# Designing a minibinder against a bacterial nucleotidyltransferase

The target is a nucleotidyltransferase family protein from *Parerythrobacter jejuensis*, possibly a single domain of it.

Target sequence: MMSPDLIASLVMVTRVMGEMQDEWWIIGSAAVALHGADPGPVADIDILLSERDASQLFPQLGIPIAPGGAHHQFASTVFGIWNDPPISVEFMAGLRVMRDSRMQDLQLHTRTPVTAGTVLVYVPTRPELEGMLRLFDRPKDAARLGALRLLD

The binder is a helical miniprotein of 69 residues.

Starting design: SFTAEEKENAEKLMEALLKTSKEKGEELSEEEKKELEKYFENDDEYYFKKFINKRSHLFTPSELHVLAF

Structure prediction before any mutation:
Amino acid sequence: MMSPDLIASLVMVTRVMGEMQDEWWIIGSAAVALHGADPGPVADIDILLSERDASQLFPQLGIPIAPGGAHHQFASTVFGIWNDPPISVEFMAGLRVMRDSRMQDLQLHTRTPVTAGTVLVYVPTRPELEGMLRLFDRPKDAARLGALRLLD
Amino acid sequence: SFTAEEKENAEKLMEALLKTSKEKGEELSEEEKKELEKYFENDDEYYFKKFINKRSHLFTPSELHVLAF
């Protein structure tokens, strides 16, 4: 069951994403919730988008264009946070994940449209979302995998 | 709740927040400091992240990225 704050935030997301040229995905716990599983409380909405769309979007939202990176697990060519919605939105482009001592590009190839309230958003297909969670390989990703499997 | 690594990262973010907020003339009130410490001590990741995100302008994107997704 999605909270009113999540639905309201997703409405605002669709308003700003309407001019994007490339495919985009909601990932993380919000994507798990959008598939109908219970990921626990959703603290933010994580959006994967193209670098060119981020370059167009961030100035419109007043978000500086800058790389995101931690030296441990994850890096993004572009990362920014939009706090206008009730639930903060995290935008990332060029997401890479440390696995087997190597930074690996995250590439998503499939998406499922999902109706949230009155708007349409996009998440990875369930197989691709599960593969992404296995690649991330954190305790919270395992919990999210478990939540998805309860839908079976 | 936080893993050990996530707890260490959260502690670093709290330290950065306290330093940067003071430097920029946006020092947290004593009530706000107690609120933040409570979320950290109780492993309340949801409210800790909301507290940090509300003040995201005080951080670099790289600092914030450690809490992402």

The site on the target combines strand residues, including F74, F79, I81 and M92, with neighboring loops and a helix carrying F136 and K140. It also holds the acidic residues D44, D46 and E90. The binder approaches mainly with its third and fourth helices and its short C-terminal tail.

All structures and binding effects described here are computed predictions, not experimental findings. Each variant is built on the best design so far, called the reference, and compared with it. Changes always refer to binder residues.

## Helices 3 and 4 and the tail

The first variant combines K50R in helix 3 with A68S in the tail, and it scores below the reference. Arginine, like the lysine before it, only grazes the target. Serine keeps alanine's contact with target F79 and adds hydrogen bonds to E90 and R138, but binder F69 loses its backbone bond to E90. The new bonds may therefore be a trade more than a gain, although neither change can be blamed individually.

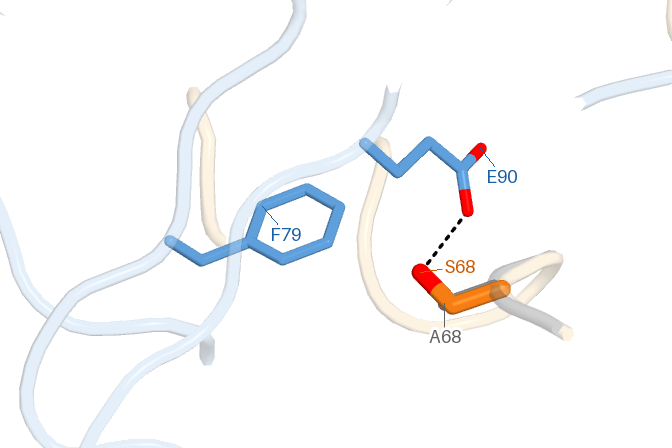
Binder change A68S beside target F79 and E90, with the old side chain in gray, the new one in orange and target residues in blue. Throughout, dashed lines are the polar contacts of just the one model drawn; the discussion ignores those that don't recur across predictions.

With L64V in helix 4, predicted affinity falls. Both side chains rest against target I81, so the contacts alone do not explain the loss. Valine is shorter and less comfortable in a helix, and either property could matter.

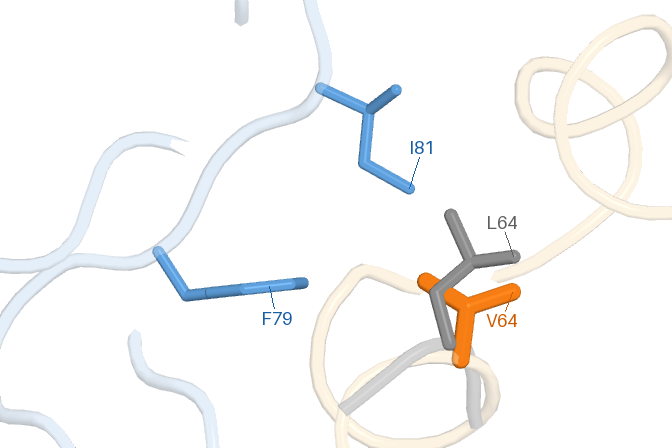
Binder change L64V near target F79 and I81.

L64K, at the same position, makes the modelled interaction much weaker. Lysine still reaches target I81, but brings a charge to a hydrophobic surface, where shedding water is probably costly. Binder K49 also loses its salt bridge to target E90, and new contacts elsewhere with K140 and R144 do not make up the difference.

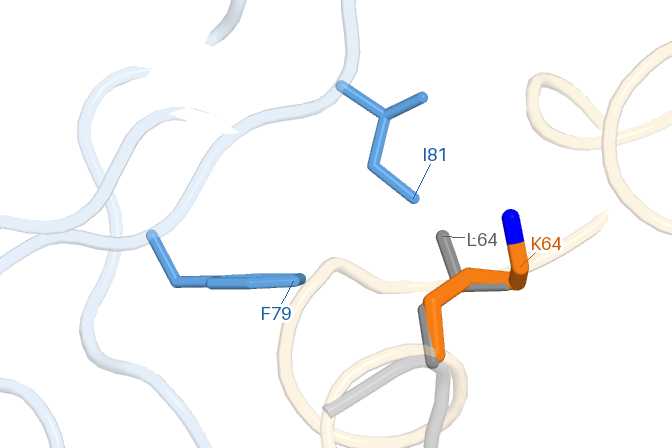
Binder change L64K near target F79 and I81.

Pairing N53R in helix 3 with H65F in helix 4 leaves predicted binding about level, and the reference stays. Arginine forms salt bridges with target D44 and E90, while binder K49 loses its bridge to E90. Phenylalanine gives up histidine's hydrogen bond to target S76, keeps the surrounding contacts and extends to G69 and M92.

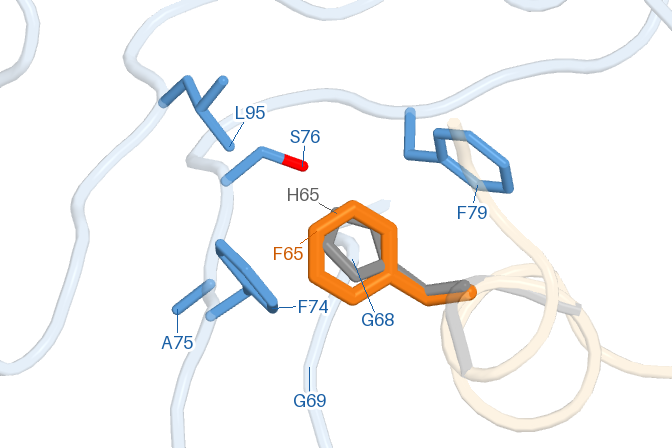
Binder change H65F among target G68, G69, F74, A75, S76 and F79.

N53R on its own is expected to reduce affinity. It retains the original contacts with target N83 and S88 and again bridges to D44 and E90, at the expense of binder K49. The two positive side chains seem to compete for one acidic patch. Since the previous pair came out even, H65F probably offsets this cost, though it is never tested alone.

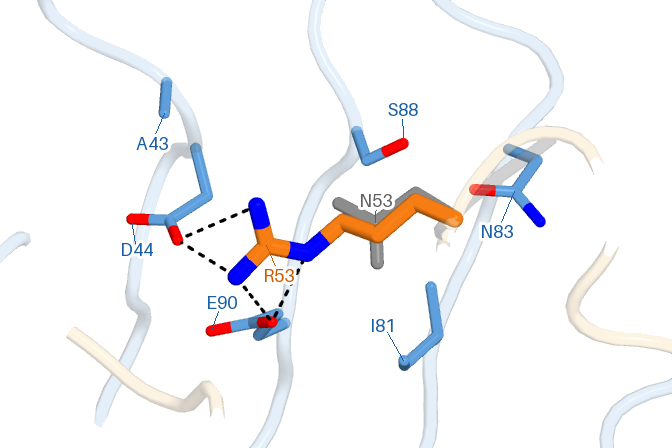
Binder change N53R with target D44, N83, S88 and E90.

For P61L, near the start of helix 4, predicted binding is far weaker. Proline lies against target A66 and F79, and leucine touches both plus G68. An extra contact need not mean a better fit: the larger side chain may crowd the target loop and hinder the helix from seating.

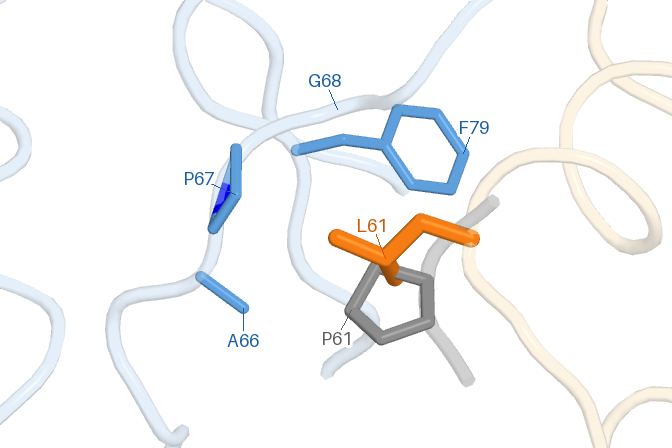
Binder change P61L beside target A66, P67, G68 and F79.

E5A in helix 1, together with F69P at the C-terminus, scores about the same as the reference and is not kept. Position 5 only brushes target H72 either way. Proline loses phenylalanine's contacts with target D46 and L95 and its backbone bonds to E90 and K140, but still meets F74, M92 and F136. That hydrophobic cluster may be what matters most here, unless E5A is masking a loss.

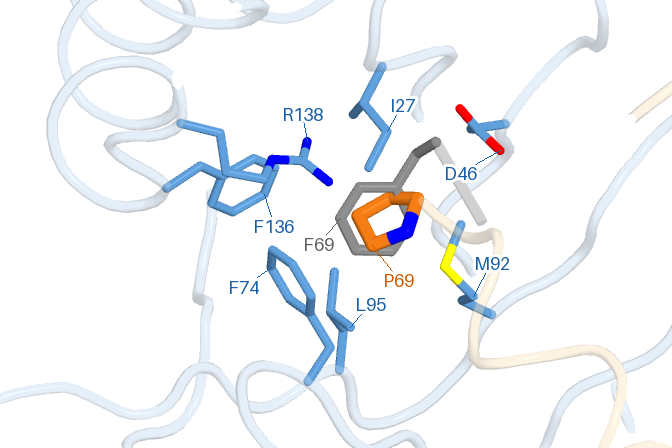
Binder change F69P with target D46, F74, M92, L95, F136 and R138.

With P61A, predicted affinity rises, and this variant becomes the reference. Alanine touches the same target residues as proline, A66 and F79, so no new partner explains the gain. Taken with the leucine result, it suggests a tight space where a methyl group is enough and lets the helix settle more closely.

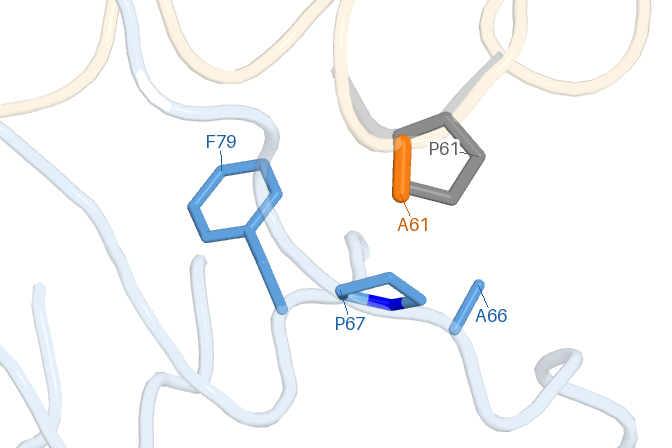
Binder change P61A beside target A66, P67 and F79.

## The acidic patch and its surroundings

K49F in helix 3 scores far below the new reference. Lysine pairs with both target D44 and E90, whereas phenylalanine merely leans on A43. Binder E45 also loses its salt bridge to target K140, and S56 its contact with I81. The likely cost is two carboxylates left without their positive partner, with the disturbance spreading along the helix.

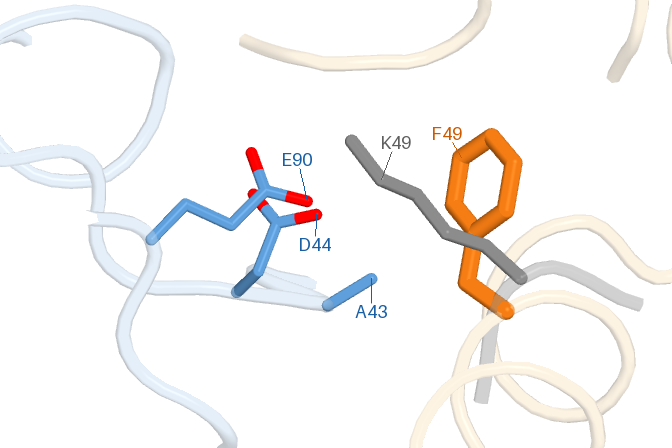
Binder change K49F with target A43, D44 and E90.

When E6Y in helix 1 accompanies F69N, the modelled interaction gets much weaker. Glutamate only skims target K140, and tyrosine finds no lasting partner. Asparagine makes backbone bonds to target R138 and R144, but of phenylalanine's broad hydrophobic contact only M92 remains. Putting an amide in this nonpolar pocket is the likelier cause, though the pair does not isolate it.

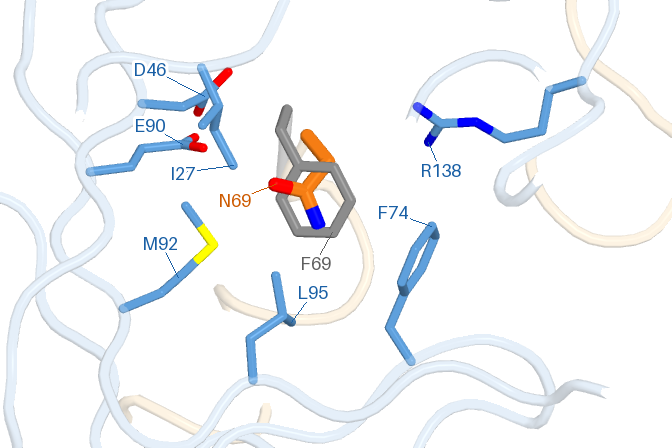
Binder change F69N with target D46, F74, E90, M92, L95 and R138.

Two changes in helix 3, K54Q and S56N, are together expected to reduce affinity sharply. The lysine's faint contact with the target loop around P85 disappears. Asparagine preserves serine's hydrogen bond to target N83 but no longer touches I81, while binder N53 loses its backbone bond to N83 and A61 leaves target A66. A larger residue at 56 may shift the helices, but K54Q could contribute too.

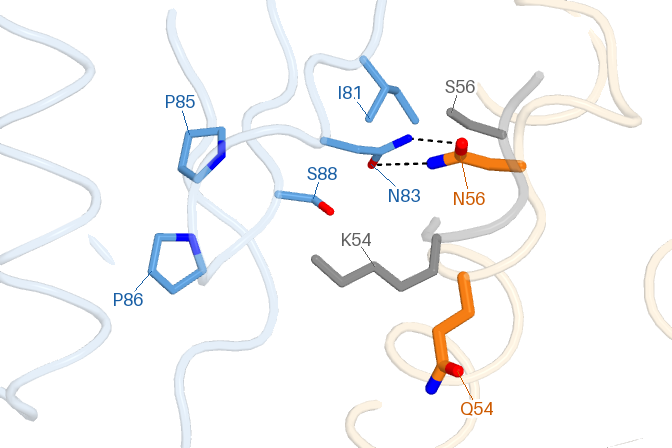
Binder changes S56N and K54Q near target I81, N83, P85, P86 and S88.

Predicted binding is weaker for N53V combined with A61P. Valine keeps the backbone bond to target N83 and contacts I81 in place of S88. Proline touches target A66 and F79 as alanine does, but binder S62 loses its hydrogen bond to target G69. Because A61P undoes an earlier gain, it could account for the decline, leaving valine's effect uncertain.

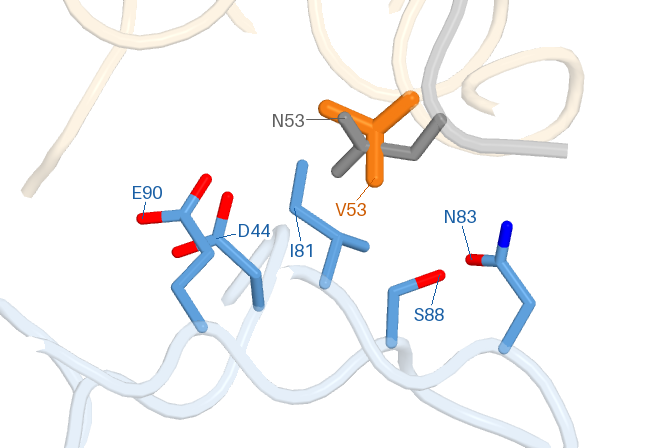
Binder change N53V with target I81, N83, S88 and E90.

## Helix 4 along the glycine loop

Combining K49F with S62F in helix 4 makes predicted affinity fall steeply. The complex cannot be placed reliably, so no new contacts can be described. In the reference, K49 bridges to target D44 and E90, and S62 hydrogen-bonds to the backbone of target P67 and G69. Phenylalanine can do neither job, but K49F is already very costly alone, so this says little about position 62.

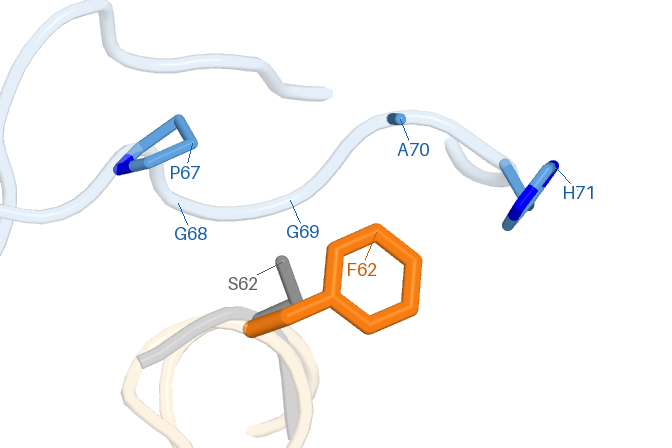
Binder change S62F beside the target loop from P67 to H71.

A61S with L64F also scores far below the reference, again without a trustworthy binding geometry. The original residues cover target A66, F79 and I81. Serine adds polarity and phenylalanine adds bulk, and either might upset this closely fitted hydrophobic surface.

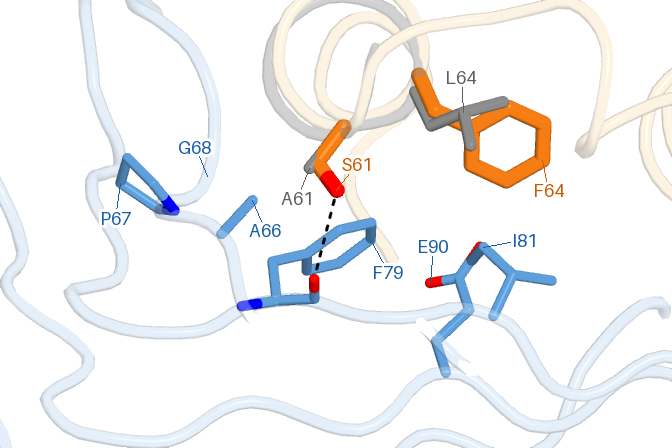
Binder changes A61S and L64F near target A66, F79 and I81.

K50R together with S62D is expected to enhance affinity, and both changes enter the reference. Arginine remains peripheral, brushing target I87 as well as A43 and P86. Aspartate keeps the hydrogen bond to the backbone of target G69 but drops the one to P67, and binder H65 and V66 lose some contact with target S76 and H71, respectively. The contacts offer no clear explanation. A carboxylate may be a better acceptor for the loop's backbone NH, and aspartate suits the first turn of a helix, but neither change is isolated.

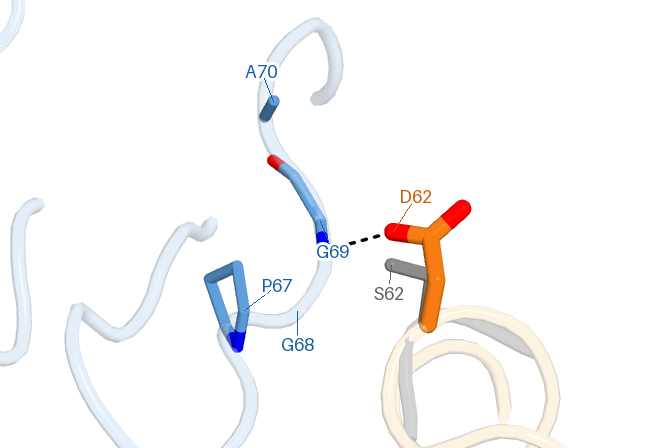
Binder change S62D beside target P67, G68, G69 and A70.

After H65N, predicted binding is much weaker. Histidine lies against target G68, G69, F74, A75 and F79 and hydrogen-bonds to S76. Asparagine bonds to the backbone of G68 and F74 but stays packed only against G68 and F79. Since phenylalanine appeared acceptable here, the broad ring probably matters more than any one hydrogen bond.

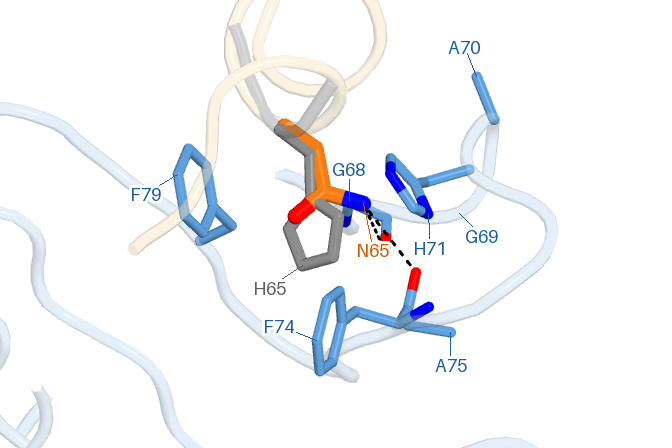
Binder change H65N among target G68, G69, F74, A75 and F79.

## The C-terminal pocket

V66A in helix 4, paired with F69I, leaves predicted affinity essentially unchanged, so the reference stands. Valine has no persistent target contact, and alanine only grazes target A70 and H71. Isoleucine no longer lies against target D46 or R138, but keeps F74, M92, L95 and F136 along with the backbone bonds. As with proline, this suggests that the pocket can accept a nonaromatic hydrophobic residue.

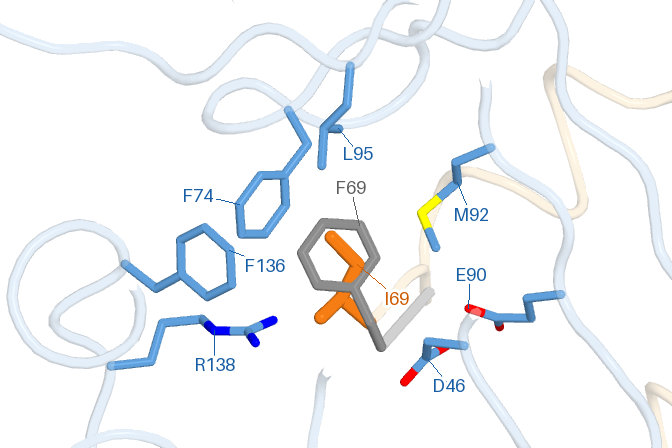
Binder change F69I with target D46, F74, M92, L95, F136 and R138.

F69S makes the modelled interaction far weaker. The backbone bonds to target E90 and R138 survive, but all of phenylalanine's packing vanishes, and binder A68 loses its bond to R138. This single change indicates that backbone bonding cannot stand in for filling the pocket.

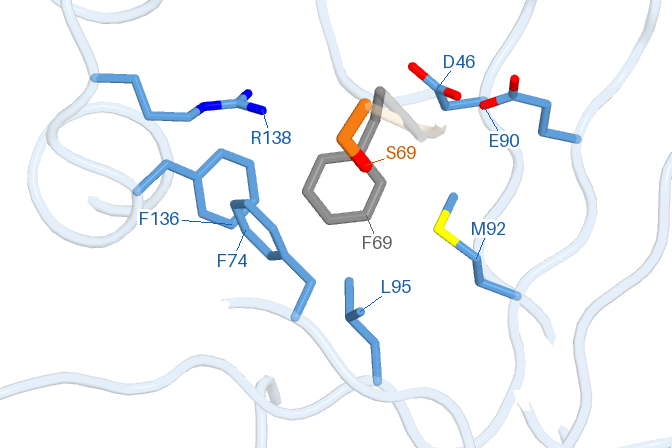
Binder change F69S with target F74, E90, M92, L95, F136 and R138.

## What the target wants from a binder

The best design carries K50R, P61A and S62D. It scores far above the starting design, and its interface is predicted with confidence.

Final design: SFTAEEKENAEKLMEALLKTSKEKGEELSEEEKKELEKYFENDDEYYFKRFINKRSHLFTADELHVLAF

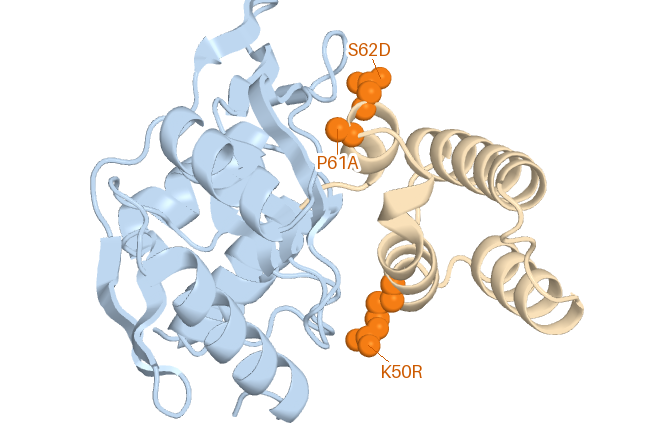
The final complex, with the target in pale blue, the binder in pale orange and side chains that differ from the start as orange spheres.

The predictions favor a hydrophobic contact surface built from helix 4 and the tail. Binder position 61 does best with a small alanine against target A66 and F79, and position 64 with leucine against I81. Position 65 appears to need a ring spanning the glycine loop and the adjoining strand. Position 69 needs a nonpolar side chain among target F74, M92 and F136, with phenylalanine retained and isoleucine or proline tolerated in paired changes.

Around this surface, the predictions favor lysine at binder position 49 for target D44 and E90, with N53 and S56 kept beside target N83. Aspartate at 62, facing the loop backbone, and arginine at 50 are supported only as a pair. Binder T3, E45 and Y46 also make contacts, but are never varied.

The models argue against bulk at 61, a shorter or positively charged side chain at 64, and small polar residues at 65 or 69. They also disfavor replacing the charge at 49 with an aromatic ring, or setting an arginine at 53 to compete with it.